Scientist: The target is large ribosomal subunit protein uL23 from Thermus thermophilus: MKTAYDVILAPVLSEKAYAGFAEGKYTFWVHPKATKTEIKNAVETAFKVKVVKVNTLHVRGKKKRLGRYLGKRPDRKKAIVQVAPGQKIEALEGLI

The starting antibody Fv, with its heavy (HC) and light (LC) chains each numbered sequentially, is: VH: QITLKESGPTLVKPTQTLTLTCTVSGFEVEFYIIHWIRQPPGKALEWLGVIYWDGKKGYNAAFMSRLTITKDNSKNQVVLTMNNMDPVDTATYYCARAKIVLRAMYYWGQGTLVTVSS VL: DIQMTQSPSSLSASVGDRVTITCKASQDKPIRVAWYQQKPGKAPKLLIYDASKRYTGVPDRFSGSGYGTDFTFTISSLQPEDIATYFCQQEYKRTSTFGQGTKLEIK

Co-folded model of the target and the binder:
């Protein structure tokens, strides 16, 4: 069973992700096997907010070179998390 | 198995630059927060600095002028560079892992002793 | 940078005693506080994070509390294996500091 801090890896910090902060939308890299329910619970526990919606999307692993060897990075998962109106994830304040 | 290992010279002369490498295994450094900490023999822990998953950094103000932290996600390495070493900089140097949902340092390397002397 | 003044610097107590260690922050900022145990020759181990949350596998006798500038770490019933040096640590934004440490010995 995954713990809350095994589910959420790191915030996604792109221009599109930043634009969502004003609407209470936060994007995270999450464990590839994490379910929407696990993500909701992990975000609520870690950041003390109410999550009203979770959307996930799969991100294909890119190939990487290790000298003359070609490897593939693991596939990844993003989660877009909508917090309740009037809430924000204050743990990200000052880091963005 | 999750590991962090500090590597680099164990003896440095005064005024030289120290370069230490934290090599991590069992996780991708790209998603984590890596701290550098040192401990002079028999003394308190001293926090040196941090690099975040996105490459943003923080430094202890006392060391800021001579300290640089960088990382290479493809090599799973974080590098500490400290200029103008002095005998008072003799210490065991550690790297340690945190992440956004658990900001404390919950995995540490074994540490490497660096001695600064003539 | 926010300094953490830890007290006492050393402490001697008997098995079964309640032990209390304090840290005071130099500024009233929304800091995150952690407590670490370090045994001789070893890297520190995390015990408490976010002032009061026990890390995975940490026994119930260890606890933390505090807000603002005043933070407390407590061992409710001292055990022989608790001989160590204890450090508080604060984080504010992207900077951190450790307290000076408390060396705990058993009488």
């Amino acid at each position: 069973m995954k713990t809350a801090y095994d589910v959420i890896l790191a915030p996604v910090l792109s221009e599109k992700a930043y634009a969502g902060f004003a609407e209470g939308k936060y994007t995270f890299w999450v464990h590839p096997k994490a379910t929407k329910t696990e993500i909701k619970n992990a975000v609520e526990t870690a950041f003390k907010v109410k999550v009203v919606k979770v959307n996930t999307l799969h991100v294909r692993g890119k190939k990487k070179r290790l000298g003359r060897y070609l490897g593939k990075r693991p596939d990844r998962k993003k989660a877009i998390v909508q917090v309740a109106p009037g809430q924000k994830i204050e743990a990200l304040e000052g880091l963005i | 198995q999750i590991t962090l290992k500090e590597s680099g010279p164990t003896l440095v002369k005064p005024t030289q630059t120290l370069t230490l490498t934290c090599t991590v295994s069992g996780f991708e450094v790209e998603f984590y927060i890596i701290h550098w900490i040192r401990q002079p023999p028999g003394k308190a822990l001293e926090w040196l600095g941090v690099i975040y998953w996105d490459g943003k950094k923080g430094y202890n103000a006392a060391f800021m002028s001579r300290l640089t932290i960088t990382k290479d996600n493809s090599k799973n390495q974080v590098v500490l560079t400290m200029n103008n070493m002095d005998p008072v900089d003799t210490a065991t140097y550690y790297c340690a892992r945190a992440k956004i949902v658990l900001r404390a340092m919950y995995y540490w390397g074994q540490g490497t002793l660096v001695t600064v002397s003539s | 940078d926010i300094q953490m003044t830890q007290s006492p610097s050393s402490l001697s107590a008997s098995v079964g005693d309640r032990v209390t260690i304090t840290c005071k922050a130099s500024q009233d900022k929304p800091i995150r506080v952690a407590w670490y145990q370090q045994k001789p020759g070893k890297a520190p181990k995390l015990l408490i994070y976010d002032a009061s949350k026990r890390y995975t596998g940490v026994p119930d006798r260890f606890s933390g509390s505090g807000y603002g500038t005043d933070f407390t770490f407590t061992i409710s019933s001292l055990q022989p294996e608790d001989i160590a040096t204890y450090f508080c640590q604060q984080e504010y934004k992207r900077t951190s500091t450790f307290g000076q440490g408390t060396k705990l010995e058993i009488k």

Colleague: Every structure and binding effect we discuss is predicted, and none comes from a measurement.

Scientist: The first candidate combines HC W53M and HC I100M. HC Trp53 rests on target Ala10, Pro11 and Leu13, and HC Ile100 on target Pro11, Phe47 and Leu92. True or false: it binds less tightly than the starting design.

Colleague: True, it is predicted to bind far less tightly. Neither methionine can be placed reliably, so the contacts offer no explanation. The starting design stays.

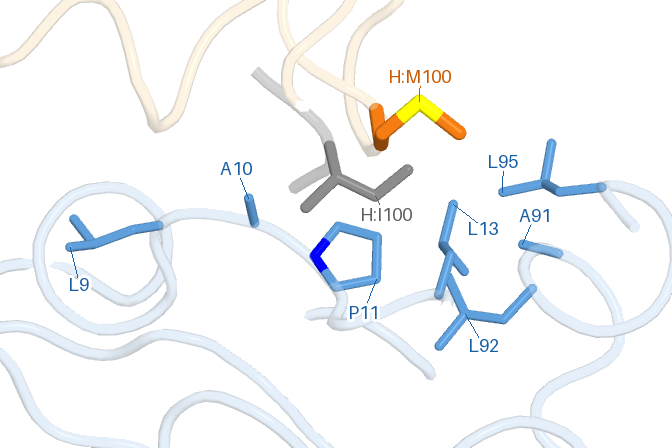
HC I100M near target Pro11, Leu92 and Leu95, with the old side chain gray, the new one orange and target residues blue. Only one of the repeated predictions is pictured each time, with dashes for its possible hydrogen bonds; the text goes by what most predictions agree on, which may be fewer bonds.

Scientist: HC Lys99 lies against target Tyr5 and hydrogen-bonds to its backbone, while LC Ile31 has no stable target contact. Predict the consequence of HC K99S with LC I31Y.

Colleague: Probably stronger engagement, so both edits carry forward. The serine only grazes target Tyr5 and the tyrosine finds no steady partner, but HC Arg97 gains a salt bridge to target Asp6. That bridge may help, though neither edit can take the credit alone.

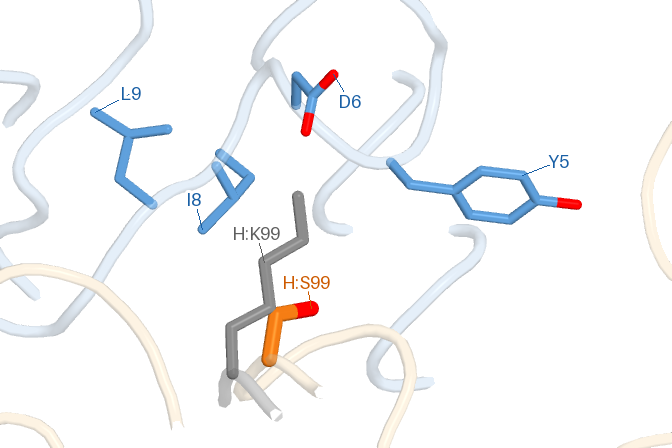
HC K99S beside target Tyr5, Asp6, Ile8 and Leu9.

Scientist: HC Arg97 now has that bridge, and HC Phe31 touches target Leu9, Ala10, Trp29 and Arg76. After HC F31W and HC R97Y, does binding go down?

Colleague: Yes, predicted binding goes down, and neither edit is kept. Tryptophan retains the same neighbors, but neutral tyrosine cannot replace the salt bridge. Contacts with target Leu13 and Phe47 also disappear, and these losses may outweigh new contacts from HC Gln1 and HC Phe27.

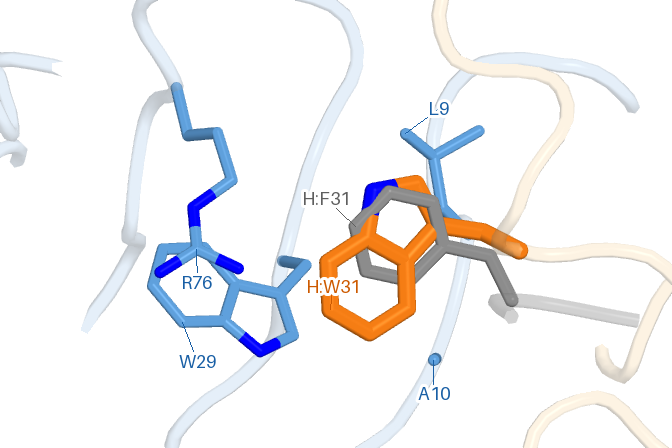
HC F31W with target Leu9, Ala10, Trp29 and Arg76.

Scientist: HC Glu28, in the first heavy-chain binding loop, forms a salt bridge with target Arg76. Is it true that HC E28Q would leave binding unaffected?

Colleague: No, binding is expected to drop, so glutamate stays. Glutamine is similar in size but uncharged, and settles against target Pro74 instead. A negative charge probably suits this arginine-bearing patch better.

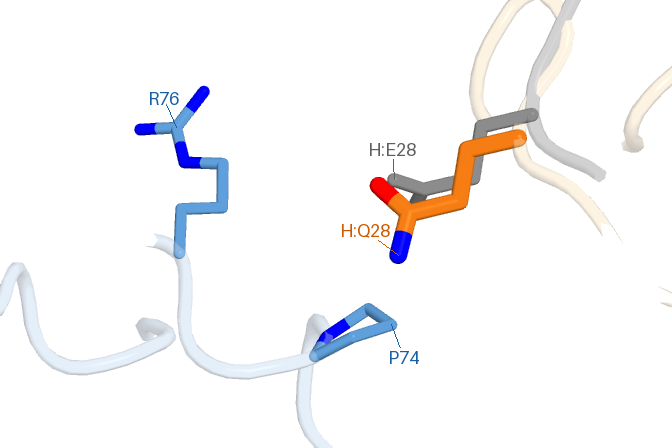
HC E28Q near target Pro74 and Arg76.

Scientist: Next, HC I100F comes with LC Y31I. HC Ile100, in the third heavy-chain loop, touches target Pro11, Phe47 and Leu92, while LC Tyr31 has no lasting contact. True or false: this binds less tightly than the best design so far.

Colleague: False; it is predicted to bind more tightly, and both edits are kept. Phenylalanine holds the old contacts and adds target Phe28, Ala91 and Leu95, although the HC Arg97 bridge and contacts with target Leu13 are lost. The ring plausibly fills this hydrophobic pocket better. The restored LC Ile31 makes no steady contact, but its share cannot be separated out.

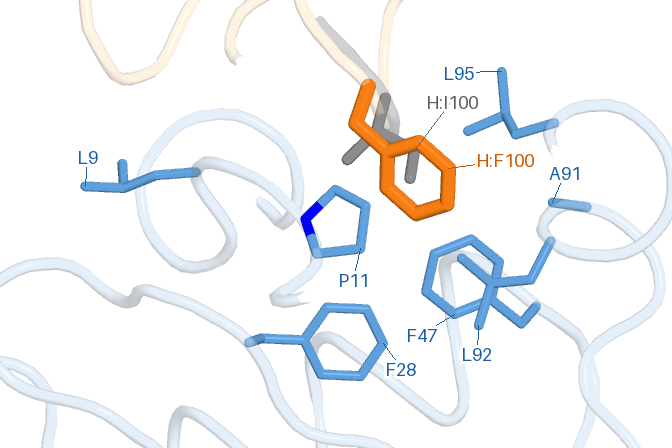
HC I100F among target Pro11, Phe28, Phe47, Ala91, Leu92 and Leu95.

Scientist: HC Phe31 sits against target Leu9, Trp29 and Arg76, and LC Lys93 just brushes target Gly94. What do you predict for HC F31Y with LC K93D?

Colleague: Probably weaker engagement, so both are dropped. Tyrosine hydrogen-bonds to target Arg76 but leaves Leu9, and the aspartate has no stable partner. Target Arg76 also trades its bridge with HC Glu30 for one with HC Glu28. Lost hydrophobic contact may matter, but either edit could be responsible.

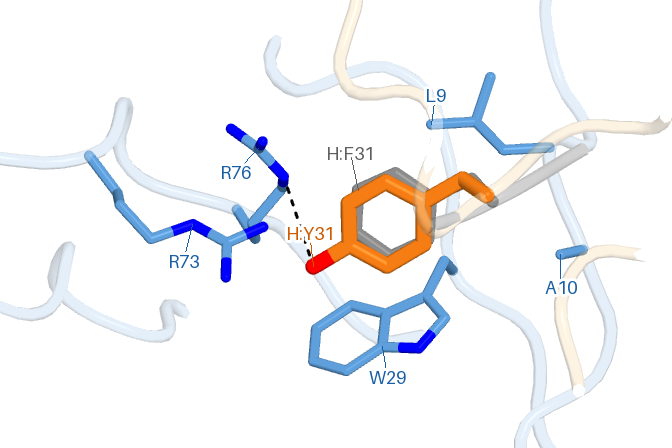
HC F31Y with target Leu9, Trp29, Arg73 and Arg76.

Scientist: Suppose HC F31Y comes with HC E28D instead. HC Phe31 has those same neighbors, and HC Glu28 now only skims target Pro74 and Arg76. Does binding go down?

Colleague: No, it stays about level in the prediction, and the best design so far stands. Tyrosine touches target Leu9 and Trp29, while the shorter acid makes no steady contact. Gains elsewhere, including a hydrogen bond from HC Arg103 to the backbone of target Ala91, may offset the lost contact with target Arg76.

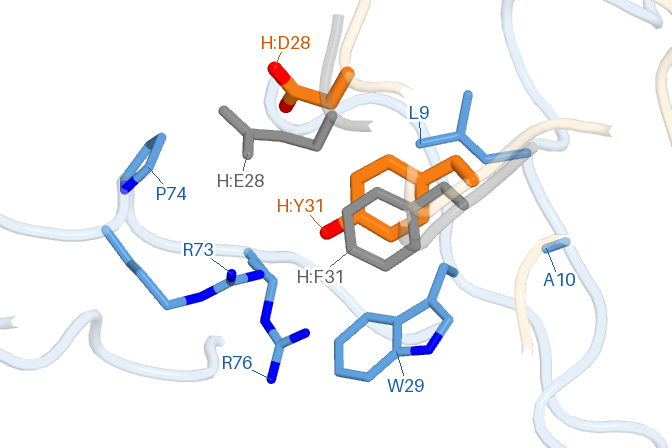
HC F31Y and HC E28D near target Leu9, Trp29, Pro74 and Arg76.

Scientist: HC Gly55 has no regular target contact, and HC Ser99 hardly reaches target Tyr5. Would HC G55D with HC S99N leave binding unaffected?

Colleague: Yes, predicted binding is essentially unaffected, and neither is adopted. The aspartate finds no partner, while asparagine lies against target Tyr5 and hydrogen-bonds to the backbone of Tyr5, Ile8 and Leu9. Those bonds may only repay the cost of shedding water, or the aspartate may cancel a gain.

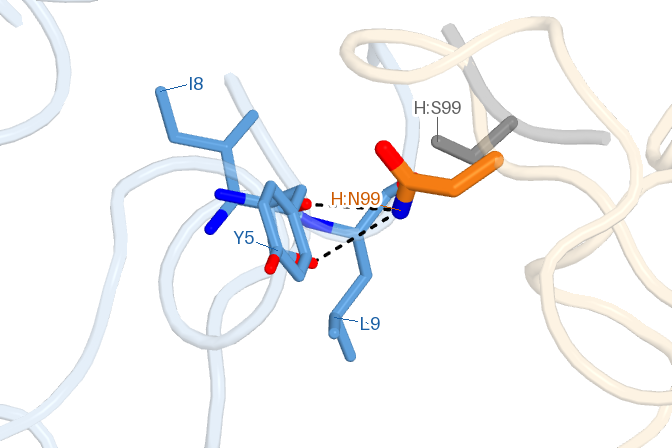
HC S99N beside target Tyr5, Ile8 and Leu9.

Scientist: HC Trp53, in the second heavy-chain loop, now covers target Ala10, Pro11 and Leu95. True or false: HC W53M alone weakens binding.

Colleague: True, modelled binding is weaker, so tryptophan stays. Methionine keeps only target Leu95, and HC Phe31 loses target Leu9. A thin, flexible chain probably cannot cover the surface that the broad indole ring does.

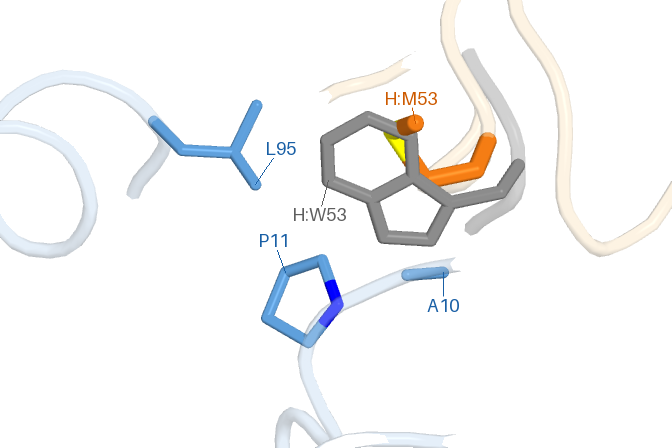
HC W53M with target Ala10, Pro11 and Leu95.

Scientist: That tryptophan shares target Pro11 and Leu95 with HC Phe100 in the hydrophobic pocket. Predict the consequence of HC W53Y with HC F100L.

Colleague: Probably weaker engagement, and both are set aside. Tyrosine keeps target Ala10 and Pro11 but misses Leu95. Leucine reaches target Ala10, Pro11, Phe28 and Phe47, giving up Ala91, Leu92 and Leu95. The smaller side chains seem unable to span both sides of the site.

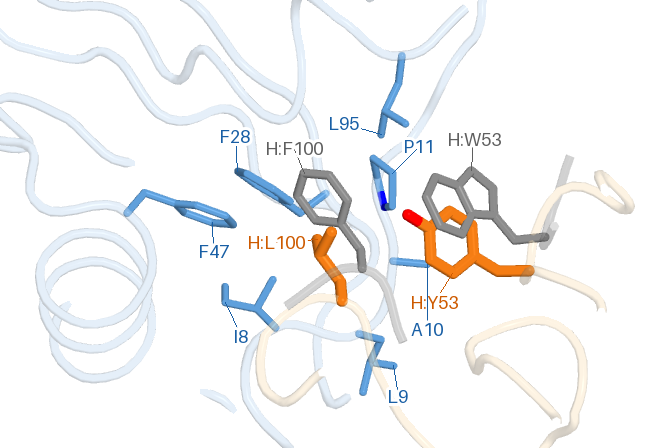
HC F100L and HC W53Y among target Ala10, Pro11, Phe28, Phe47 and Leu95.

Scientist: HC Glu30 forms salt bridges with target Arg73 and Arg76, and HC Val101 nestles against target Ala4, Tyr5 and Ile8. After HC E30D and HC V101Y, does binding go down?

Colleague: Yes, predicted binding falls sharply, and the pair is discarded. Aspartate preserves the bridges, but tyrosine now meets target Ile8, Leu9, Phe28 and Phe47, and the binder shifts on the target. The ring may be too bulky for the valine's place, although its effect is not isolated.

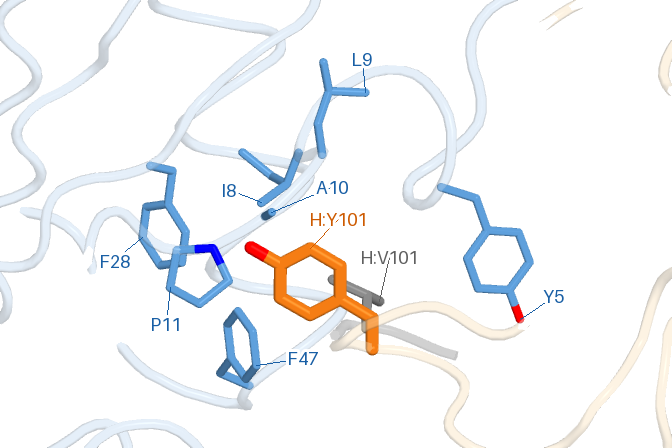
HC V101Y near target Tyr5, Ile8, Leu9, Phe28 and Phe47.

Scientist: HC Ser99 still makes only glancing contact with target Tyr5. Is it true that HC S99Q would leave binding unaffected?

Colleague: No, binding is predicted to rise, making this the best design so far. Glutamine rests on target Tyr5 and hydrogen-bonds to the backbone of Tyr5 and Ile8. Asparagine makes similar bonds without a net gain in its paired candidate, so glutamine's extra length may place the amide more comfortably.

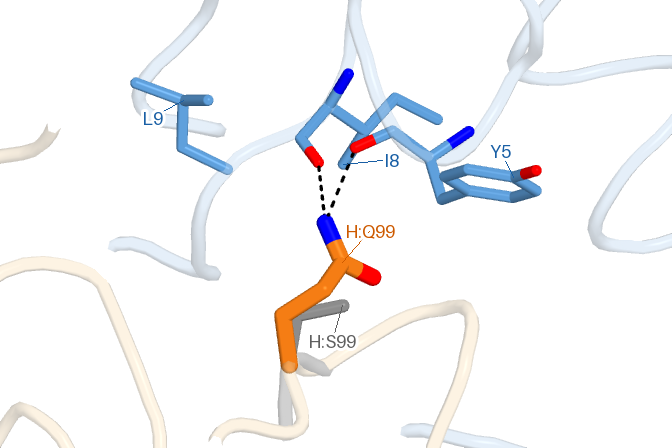
HC S99Q beside target Tyr5, Ile8 and Leu9.

Scientist: HC Gln99 now holds that backbone, and HC Phe100 touches target Pro11, Phe28, Phe47, Ala91, Leu92 and Leu95. True or false: a candidate with HC Q99N and HC F100I binds less tightly.

Colleague: True, far less tightly by prediction, so neither is kept. Asparagine bonds to target Asp6 and the Tyr5 backbone but misses Ile8, and isoleucine touches only target Pro11 and Leu92. An underfilled pocket and a looser backbone hold could both contribute.

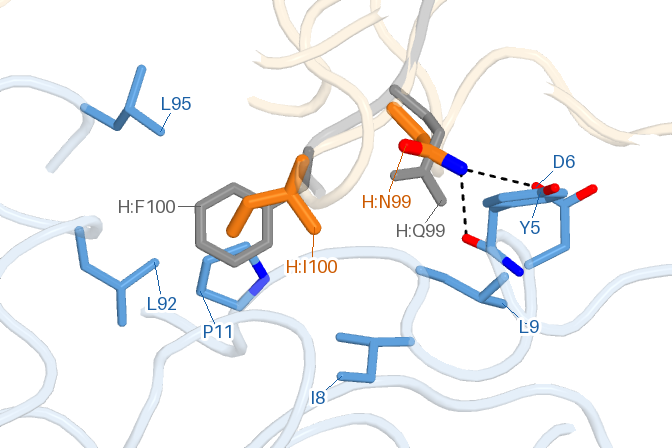
HC F100I and HC Q99N with target Tyr5, Asp6, Ile8, Pro11 and Leu92.

Scientist: HC Leu102 leans on target Tyr5, and HC Phe31 on target Leu9, Trp29 and Arg76. What do you predict for HC F31Y with HC L102Q?

Colleague: Probably much weaker engagement, so both are dropped. Each new residue keeps the old neighbors, and tyrosine adds a hydrogen bond to target Arg76. However, HC Trp53, HC Gln99 and HC Phe100 lose target Leu95, Ile8 and Phe28, respectively. Polar glutamine may be a poorer partner for the target Tyr5 ring, though the edits cannot be disentangled.

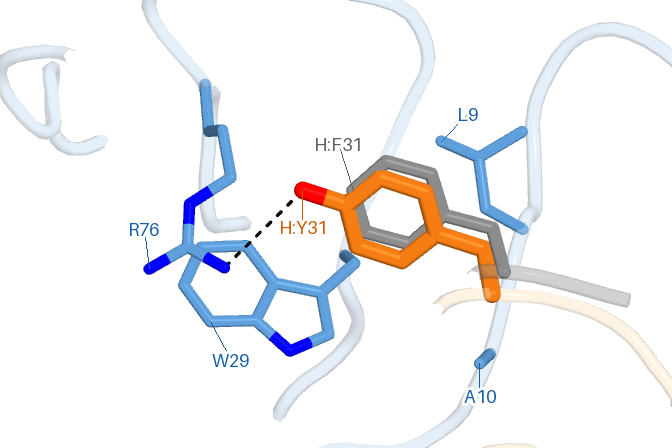
HC F31Y with target Leu9, Ala10, Trp29 and Arg76.

Scientist: HC Q99T alone replaces the glutamine bonded to the backbone of target Tyr5 and Ile8. Does binding go down?

Colleague: Yes, computed binding goes down, and glutamine stays. Threonine merely brushes target Tyr5 and Leu9, apparently too short to make those bonds. Its neighbor HC Phe100 also loses target Phe28.

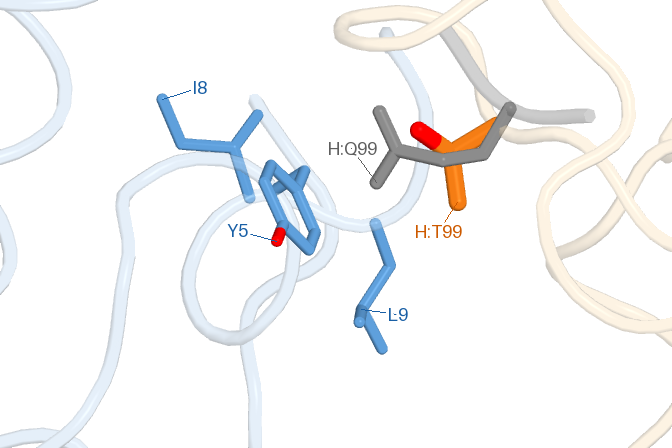
HC Q99T beside target Tyr5, Ile8 and Leu9.

Scientist: HC F31G removes the ring that meets target Leu9, Trp29 and Arg76. Would that leave binding unaffected?

Colleague: No, binding is expected to drop steeply, so phenylalanine stays. Glycine scarcely reaches target Leu9 and Ala10, and HC Glu30 loses its bridge to target Arg76. Removing the side chain probably leaves a gap and may make the loop floppier.

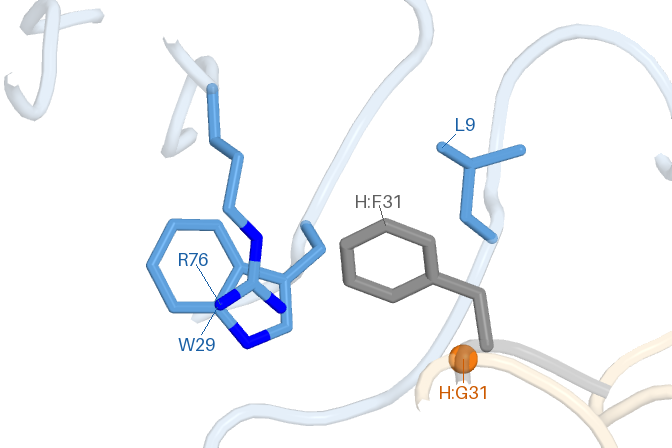
HC F31G near target Leu9, Trp29 and Arg76.

Scientist: Take HC F31Y with HC Q99N, changing that same ring and the glutamine that holds target Tyr5 and Ile8. True or false: this binds less tightly.

Colleague: True, predicted binding is weaker, and neither carries forward. Tyrosine keeps the ring's contacts and hydrogen-bonds to target Arg76. Asparagine keeps the backbone bonds but no longer lies against target Tyr5, while HC Phe100 loses target Phe28 and Ala91. The hydrogen bonds apparently do not make up for looser packing.

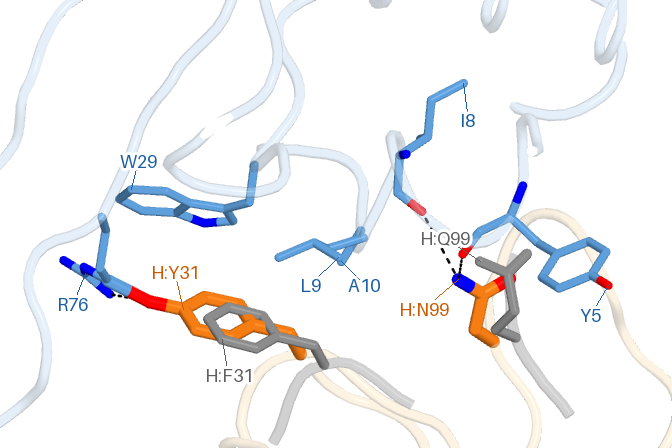
HC F31Y and HC Q99N with target Tyr5, Ile8, Leu9, Trp29 and Arg76.

Scientist: HC Glu30 pairs with target Arg73 and Arg76, and HC Gln99 with the backbone of target Tyr5 and Ile8. Predict the consequence of HC E30Y with HC Q99V.

Colleague: Probably no real change in engagement, so neither is adopted. Tyrosine lies against target Arg76 and valine against target Leu9, with the old polar bonds gone. HC Glu28 takes over the bridges to both arginines, which may compensate.

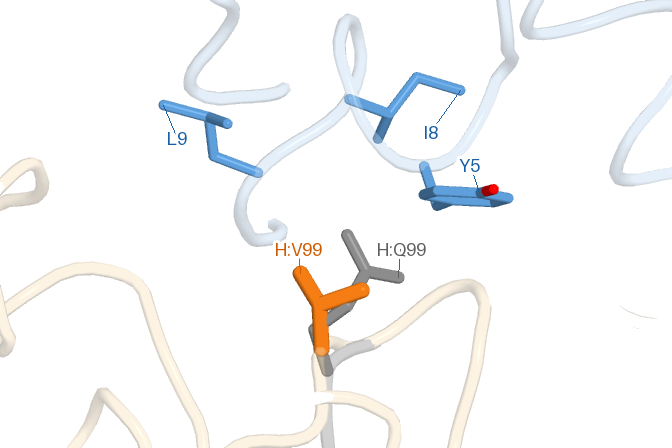
HC Q99V beside target Tyr5, Ile8 and Leu9.

Scientist: Which design is best overall?

Colleague: The one carrying HC K99Q and HC I100F relative to the start, with LC Ile31 restored. It has a confidently modelled interface and is predicted to bind far better than the starting design: VH: QITLKESGPTLVKPTQTLTLTCTVSGFEVEFYIIHWIRQPPGKALEWLGVIYWDGKKGYNAAFMSRLTITKDNSKNQVVLTMNNMDPVDTATYYCARAQFVLRAMYYWGQGTLVTVSS VL: DIQMTQSPSSLSASVGDRVTITCKASQDKPIRVAWYQQKPGKAPKLLIYDASKRYTGVPDRFSGSGYGTDFTFTISSLQPEDIATYFCQQEYKRTSTFGQGTKLEIK

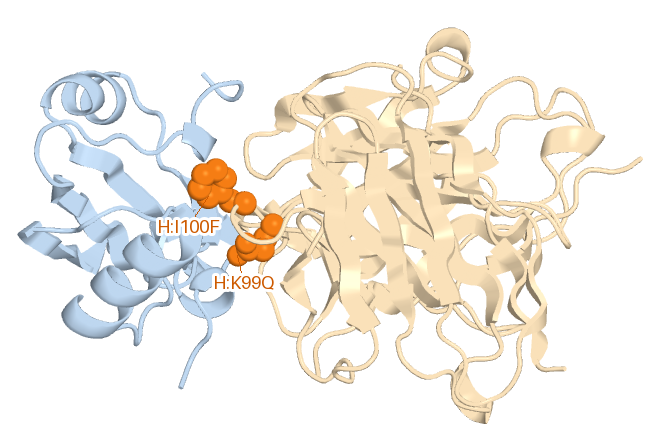
The whole final complex, with the target pale blue, the binder pale orange and side chains that differ from the start as orange spheres.

Scientist: What does this target want from a binder?

Colleague: The predictions favor aromatic rings on its hydrophobic surfaces: HC Phe100 in the pocket around target Pro11, Phe28, Phe47 and Leu92, HC Trp53 across target Ala10, Pro11 and Leu95, and HC Phe31 against target Leu9, Trp29 and Arg76. They also favor HC Gln99 reaching the backbone of target Tyr5 and Ile8, with aliphatic HC Val101 and HC Leu102 around target Tyr5. An acid at HC position 28 or 30 suits target Arg73 and Arg76.

They argue against shrinking those rings or neutralizing HC Glu28. Bulk at HC position 101 and polarity at HC position 102 look risky, and no candidate with a larger ring at HC position 31 improves, though that evidence comes from paired edits. Extra hydrogen bonds are not enough on their own, and seem to help predicted binding when the surrounding packing survives.